# Designing a minibinder for ribosomal silencing factor RsfS

The target is ribosomal silencing factor RsfS from a Myxococcales bacterium.

Target sequence: MTSPTAPTPDTTDAPNQAADDTARRTALQIVGAALDKKAVNAQIVDVRGKVDYCDYVVVMSGRSDRQVTAITKGIDRDLREKHGVRPLGVEGLAQARWVLMDFGDVIVHVFHDEVRGYYDLEALWMDAPRVPYDAAPAD

Starting binder: MEVRLNPVFDENGKLVGASYELTYDEGGEEKTETLGFSDIVSVLPKLQPYELMDKMVIIYVQMRSMNAEEAKKFIEEIKKNPELLKKKRRRR

The predicted pose of the binder on its target:
């Protein structure tokens, strides 16, 4: 049995421009954690200059209420343990139809896949750039 | 103060509203109070579900920086002036 080690957050000494890069990095870390839990249809939307309440919106789906829960808990755990980042709030987990995770500069939506198409978030942000990410091959 | 967001869905699974549970300390006693919109769809009938979700998130995020009195006033102001939820997007 290996004892778990709580890693120190990996911080980079950088200027204010790197604080903007930190939000982008957090969004990428969120998608990485979500893909480990088999999240589907993930998008990172760059909303800087378009809204005041965050820098990035991350949208994804799980195929069942249990998978939505697993994705949400996986994101929470991985960001906390690997990156020292905690959400300010997590809502909607009891129903697991739409989960909101508030990471301050990053807002995460985890949808049950059956309702994702009805909630066409792409229409709201058609003009916003997307942040590319490295998607793991599906099994 | 803590705020919790409870989305409200109809029997078809469509988002129709929200409630916000405020928990705060008053005179050494913890208080819980529910604020919200019982029929936000009737106030903003042309919103797509994702637009409604976006406005609910904005309210949630803004209320996290408020005390309970400010949050109550904020919800009352939105109810009186629902146009505050129809703010146009701006490009820079």
């Amino acid at each position: 049995m290996t004892s778990p080690t709580a890693p120190t957050p990996d911080t980079t000494d950088a200027p204010n421009q790197a604080a903007d890069d930190t939000a982008r990095r957090t969004a990428l870390q969120i998608v990485g954690a979500a893909l480990d839990k088999k999240a589907v249809n993930a998008q990172i939307v760059d909303v800087r200059g378009k809204v005041d309440y965050c820098d990035y919106v991350v949208v994804m789906s799980g195929r069942s209420d249990r998978q939505v829960t697993a994705i949400t808990k996986g994101i929470d755990r991985d960001l906390r343990e690997k990156h020292g980042v905690r959400p300010l709030g997590v809502e909607g987990l009891a129903q697991a139809r739409w989960v909101l995770m508030d990471f301050g500069d990053v807002i995460v939506h985890v949808f049950h896949d059956e309702v994702r198409g009805y909630y066409d978030l792409e229409a709201l942000w058609m003009d916003a750039p997307r942040v590319p990410y490295d998607a793991a091959p599906a099994d | 103060m803590e705020v919790r967001l409870n989305p409200v869905f109809d029997e078809n699974g469509k988002l129709v509203g929200a409630s916000y549970e405020l928990t705060y300390d008053e005179g050494g006693e913890e208080k819980t109070e529910t604020l919200g919109f019982s029929d936000i769809v009737s106030v903003l009938p042309k919103l797509q579900p994702y637009e409604l979700m976006d406005k609910m998130v904005i309210i949630y995020v803004q209320m996290r920086s408020m005390n309970a009195e400010e949050a109550k006033k904020f919800i009352e102001e939105i109810k009186k002036n629902p146009e505050l939820l129809k703010k146009k997007r701006r490009r820079r």

All structures and binding effects here come from computer prediction, not from laboratory experiments.

## The binder's first helix

What does V61Y, in the binder's first helix, do? It is predicted to weaken binding. Valine only grazes the target's Y53, D102 and I107, whereas tyrosine presses against them. However, the binder's K14 and P49 lose the target's Y118, and its Y60 loses the target's L100, suggesting that the ring shifts the fit.

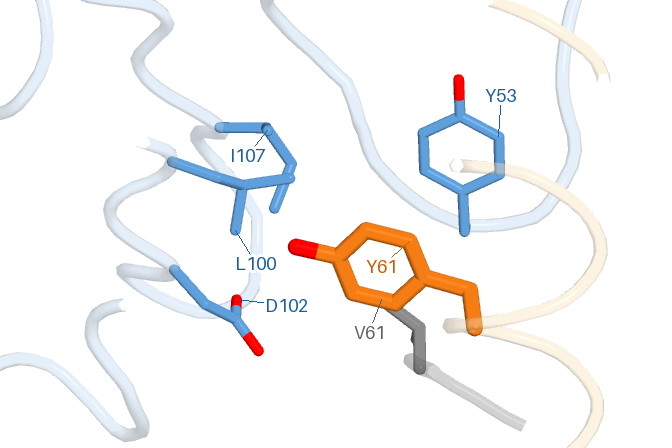
V61Y beside target Y53, L100, D102 and I107, with the old side chain gray, the new one orange and target residues blue. Here and below, any dashes link polar atoms that lie close in one sampled model; the discussion ignores those that don't recur across predictions.

How does V57Q fare, one turn earlier? The prediction is weaker binding. Valine rests on the target's hydrophobic W98 and L100. Glutamine leaves them to hydrogen-bond with the target's Y53 and H109, while the binder's Y50 loses the target's D120 and A123. The longer side chain probably fits this spot poorly.

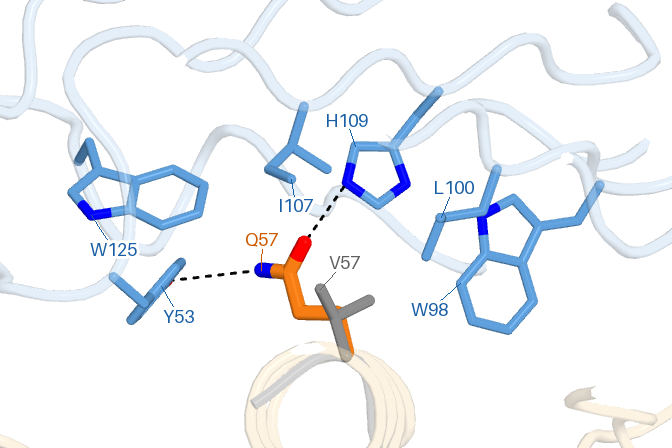
V57Q with target Y53, W98, L100 and H109.

What if binder position 61 shrinks, through V61S? Predicted binding weakens. Serine sits against the target's Y53, and the binder's F9 and V57 pick up the target's W98 and Y53, respectively. These gains do not explain the decline, but serine's polarity and low helix propensity might.

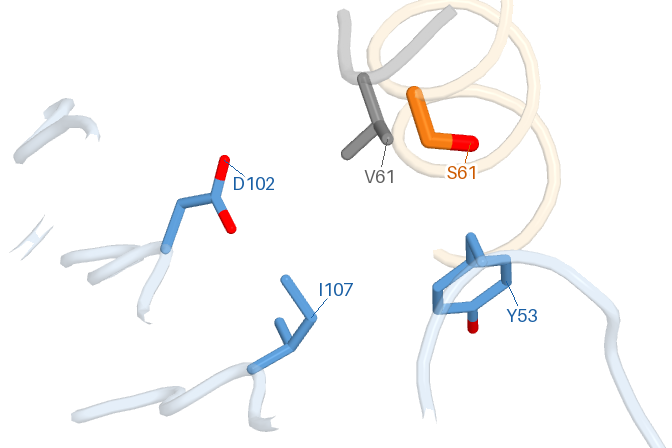
V61S with target Y53, D102 and I107.

## The binder's loops

Does R91K, in the binder's tail, matter? It leaves predicted binding about the same. Both residues are positive and neither holds a steady target contact, though the binder's F9 gains the target's W98.

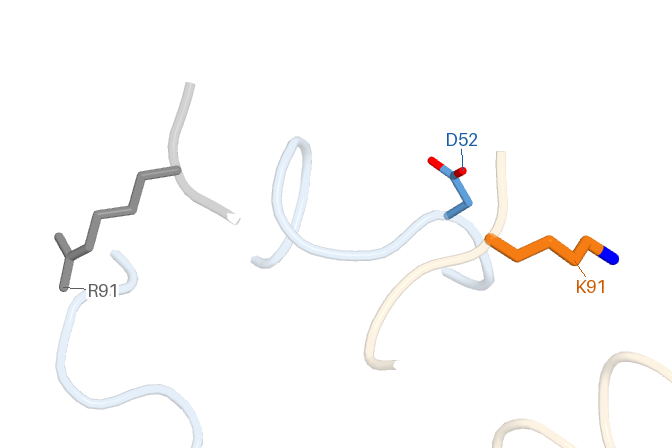
R91K near target D52, with the old binder laid onto the new pose.

What about K14R, in the loop after the binder's first strand? Little change in binding is predicted. Arginine lies against the target's Y118 as lysine does, so either long, positive side chain seems to serve. The binder's Y50 also loses touch with the target's D120.

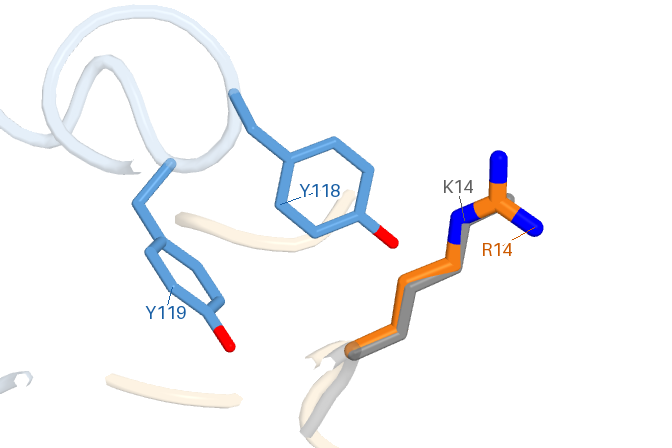
K14R with target Y118 and Y119.

## Across the helix and first strand

What follows from Y50E, near the start of the binder's helix? This mutation is predicted to strengthen binding and becomes the running best. Tyrosine spreads over the target's Y119, D120, L121, A123 and L124. Glutamate keeps only Y119 and D120, but adds a hydrogen bond to the D120 backbone. That bond may outweigh both the lost packing and the nearby negative charge.

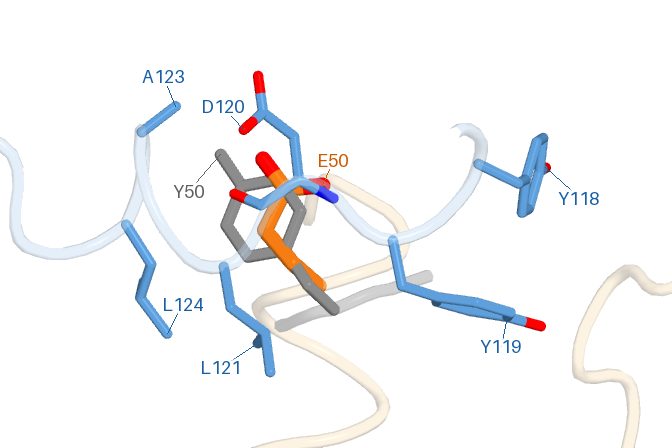
Y50E with target Y119, D120, L121, A123 and L124.

With E50 in place, what does R64E do farther along the helix? It is predicted to weaken binding greatly. Arginine forms a salt bridge with the target's D102, leans on the target's L88 and hydrogen-bonds to its backbone. With glutamate, the binder cannot be placed reliably, so its contacts are unknown. Repulsion from D102 is a likely cause.

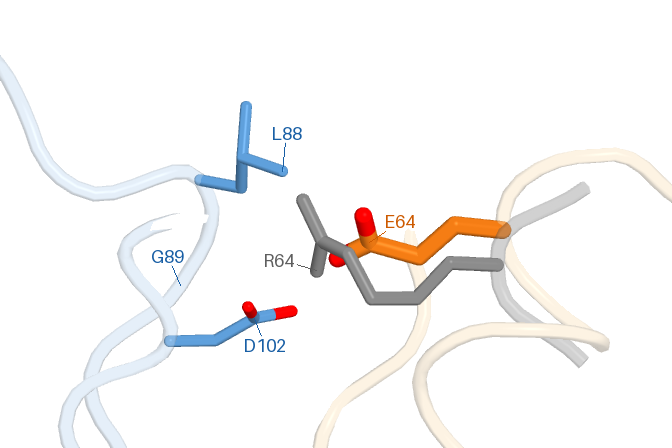
R64E with target L88, G89 and D102, the variant laid onto the earlier design's pose.

How does R4Q play out on the binder's first strand? Binding is expected to weaken. Arginine lies along the target's E91 and forms a salt bridge with it, while neutral glutamine merely brushes it. The charge pair appears to matter.

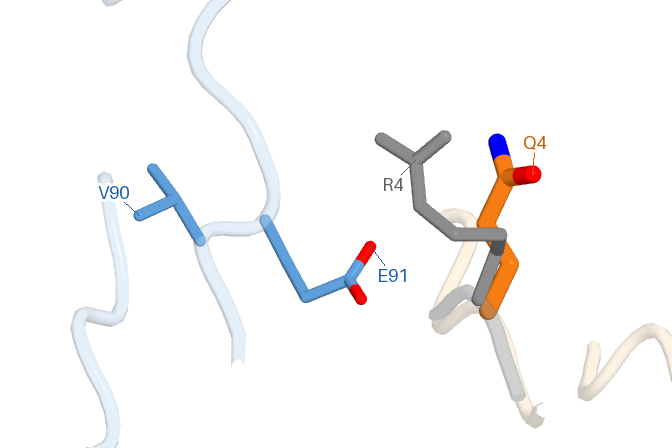
R4Q with target V90 and E91.

What is the effect of L15Y, in the loop after that strand? Predicted binding weakens sharply. Tyrosine keeps leucine's packing and backbone hydrogen bond with the target's Y119, and also reaches the target's W98. The binder's G13 loses its own backbone bond to Y119. These changes hardly explain so large a drop, though the ring may strain the loop.

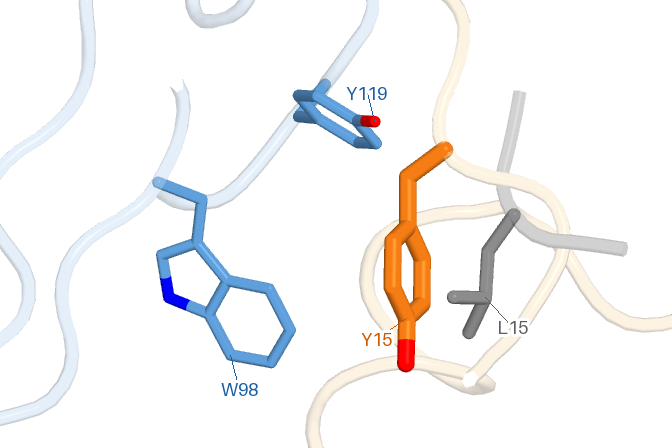
L15Y with target W98 and Y119.

Back in the helix, what does V57T bring? Stronger binding is predicted, and T57 joins E50 in the running best. Threonine keeps the target's L100 and trades W98 for H109. The binder's F9, L15 and E50 gain the target's Q95, W98 and L124, respectively, while the binder's G13 and L15 lose their backbone bonds to the target's Y119.

Glutamine at this position also reaches H109, so that contact alone cannot be the reason. Threonine's short, branched shape probably lets it add a hydroxyl while staying on L100.

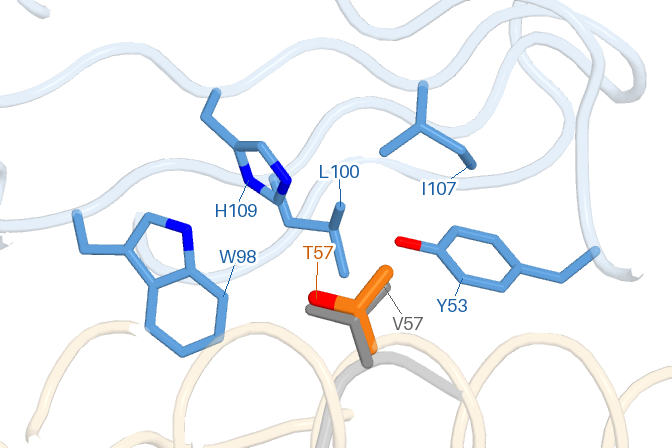
V57T with target Y53, W98, L100 and H109.

On this background, how does the helix mutation V61Q perform? It is predicted to weaken binding. Glutamine replaces valine's light touch with packing on the target's Y53 and hydrogen bonds to the target's D102 and the backbones of Y53 and G104. Tyrosine, serine and glutamine all bring polar groups here, and these may not repay the cost of shedding water.

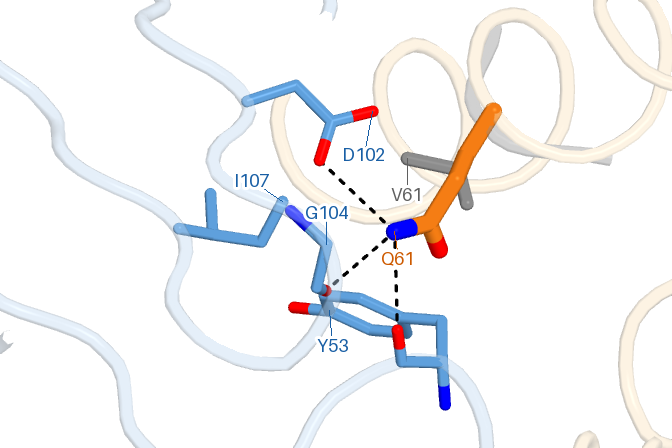
V61Q with target Y53, D102, G104 and I107.

## The binder's tail and third-strand region

What happens with K88M, in the binder's tail? Predicted binding barely moves. Neither lysine nor methionine contacts the target steadily in this round, so the charge seems dispensable.

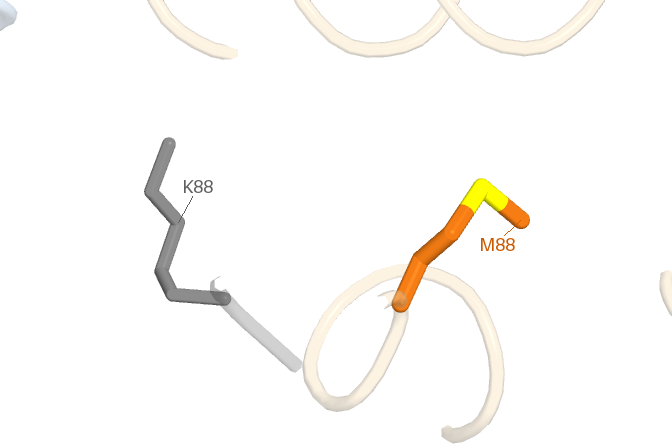
K88M, with the old binder laid onto the new pose and no target residue close enough to draw.

How about R91Y, farther along the tail? The mutation is predicted to make little difference to binding. Arginine only skims the target's D52, and tyrosine finds no lasting partner. As with lysine here, little seems to be at stake.

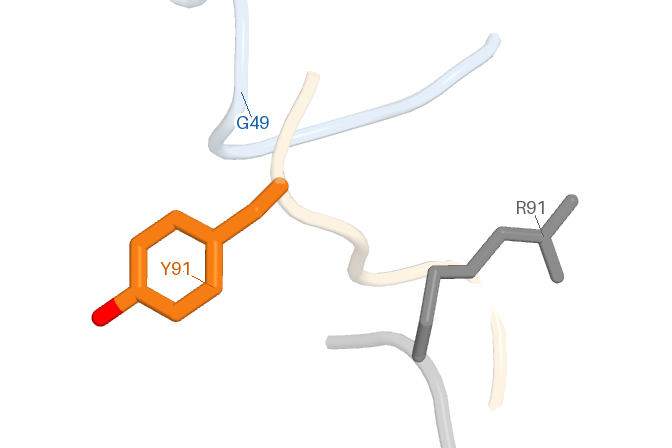
R91Y near target G49, with the old binder laid onto the new pose.

What does G36S do in the binder's third strand? It is predicted to strengthen binding, and S36 is carried forward with E50 and T57. Neither glycine nor serine has a steady target contact, but the binder's K87 now settles against the target's V51. The effect is presumably indirect, perhaps because serine stiffens the strand.

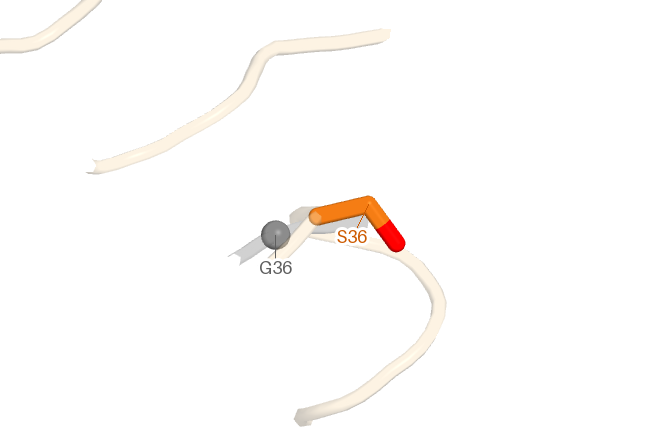
G36S, with no target residue close enough to draw.

What comes of V41K, in the binder loop that follows? Binding is expected to stay about level. Neither side chain engages the target steadily. The binder's K87 loses the target's V51, suggesting that this contact counts for little by itself.

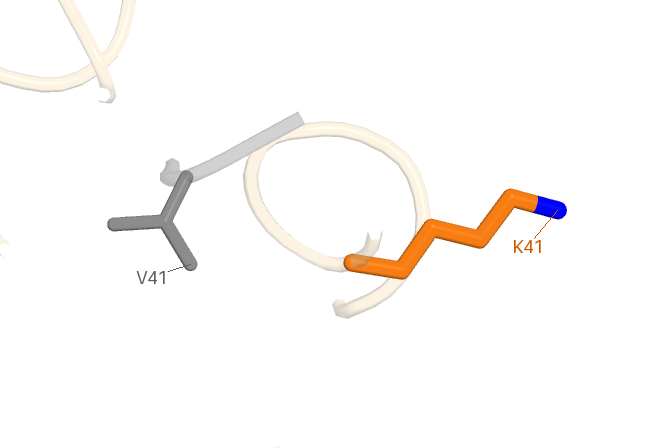
V41K, with the old binder laid onto the new pose and no target residue close enough to draw.

And what of F37Y, in the same loop? Weaker binding is predicted. Neither ring has a lasting target contact. The binder's K87 again loses the target's V51, but it does so harmlessly with V41K, so the contacts leave this result unexplained.

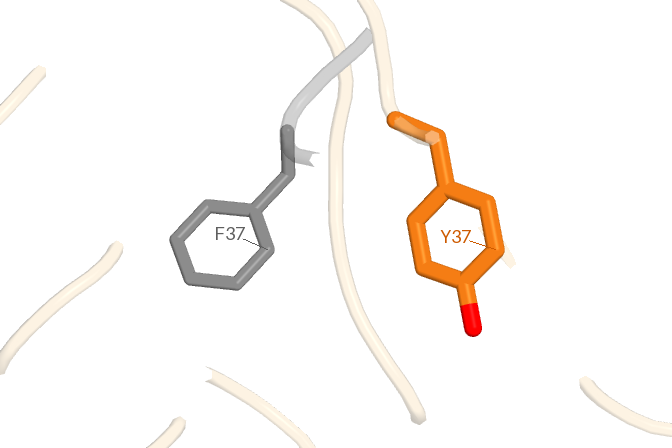
F37Y, with the old binder laid onto the new pose and no target residue close enough to draw.

## What RsfS wants from a binder

The best design overall combines Y50E, V57T and G36S. It is predicted to bind far more strongly than the starting binder, and its interface is modelled with confidence.

Final binder: MEVRLNPVFDENGKLVGASYELTYDEGGEEKTETLSFSDIVSVLPKLQPEELMDKMTIIYVQMRSMNAEEAKKFIEEIKKNPELLKKKRRRR

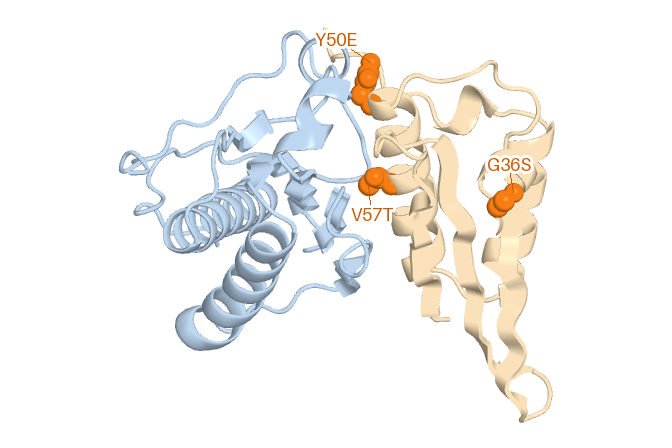
The final complex, with the target pale blue, the binder pale orange and the side chains that differ from the start as orange spheres.

The predictions favor arginine at binder positions 4 and 64, paired with the target's E91 and D102. Between these acidic anchors and the target's Y118 and Y119 lies a hydrophobic surface around W98, L100 and F111. The binder covers this region with L5, P7, F9, L15, P49, M53, M56 and Y60, while its D54 and Y60 hydrogen-bond to the target's Y53 and E91. Of these binder residues, only L15 is tested by mutation.

In the binder's helix, the predictions prefer glutamate at 50, reaching the target's D120 backbone, compact threonine at 57, on the target's L100, and small, nonpolar valine at 61. Away from the interface, they prefer serine at 36 and phenylalanine at 37. Binder positions 14, 41, 88 and 91 tolerate the substitutions tried.

Above all, the predictions argue against a negative charge at binder position 64 and tyrosine at 15. They also disfavor losing the charge at 4, glutamine at 57 and polar side chains at 61, even when these add contacts or hydrogen bonds.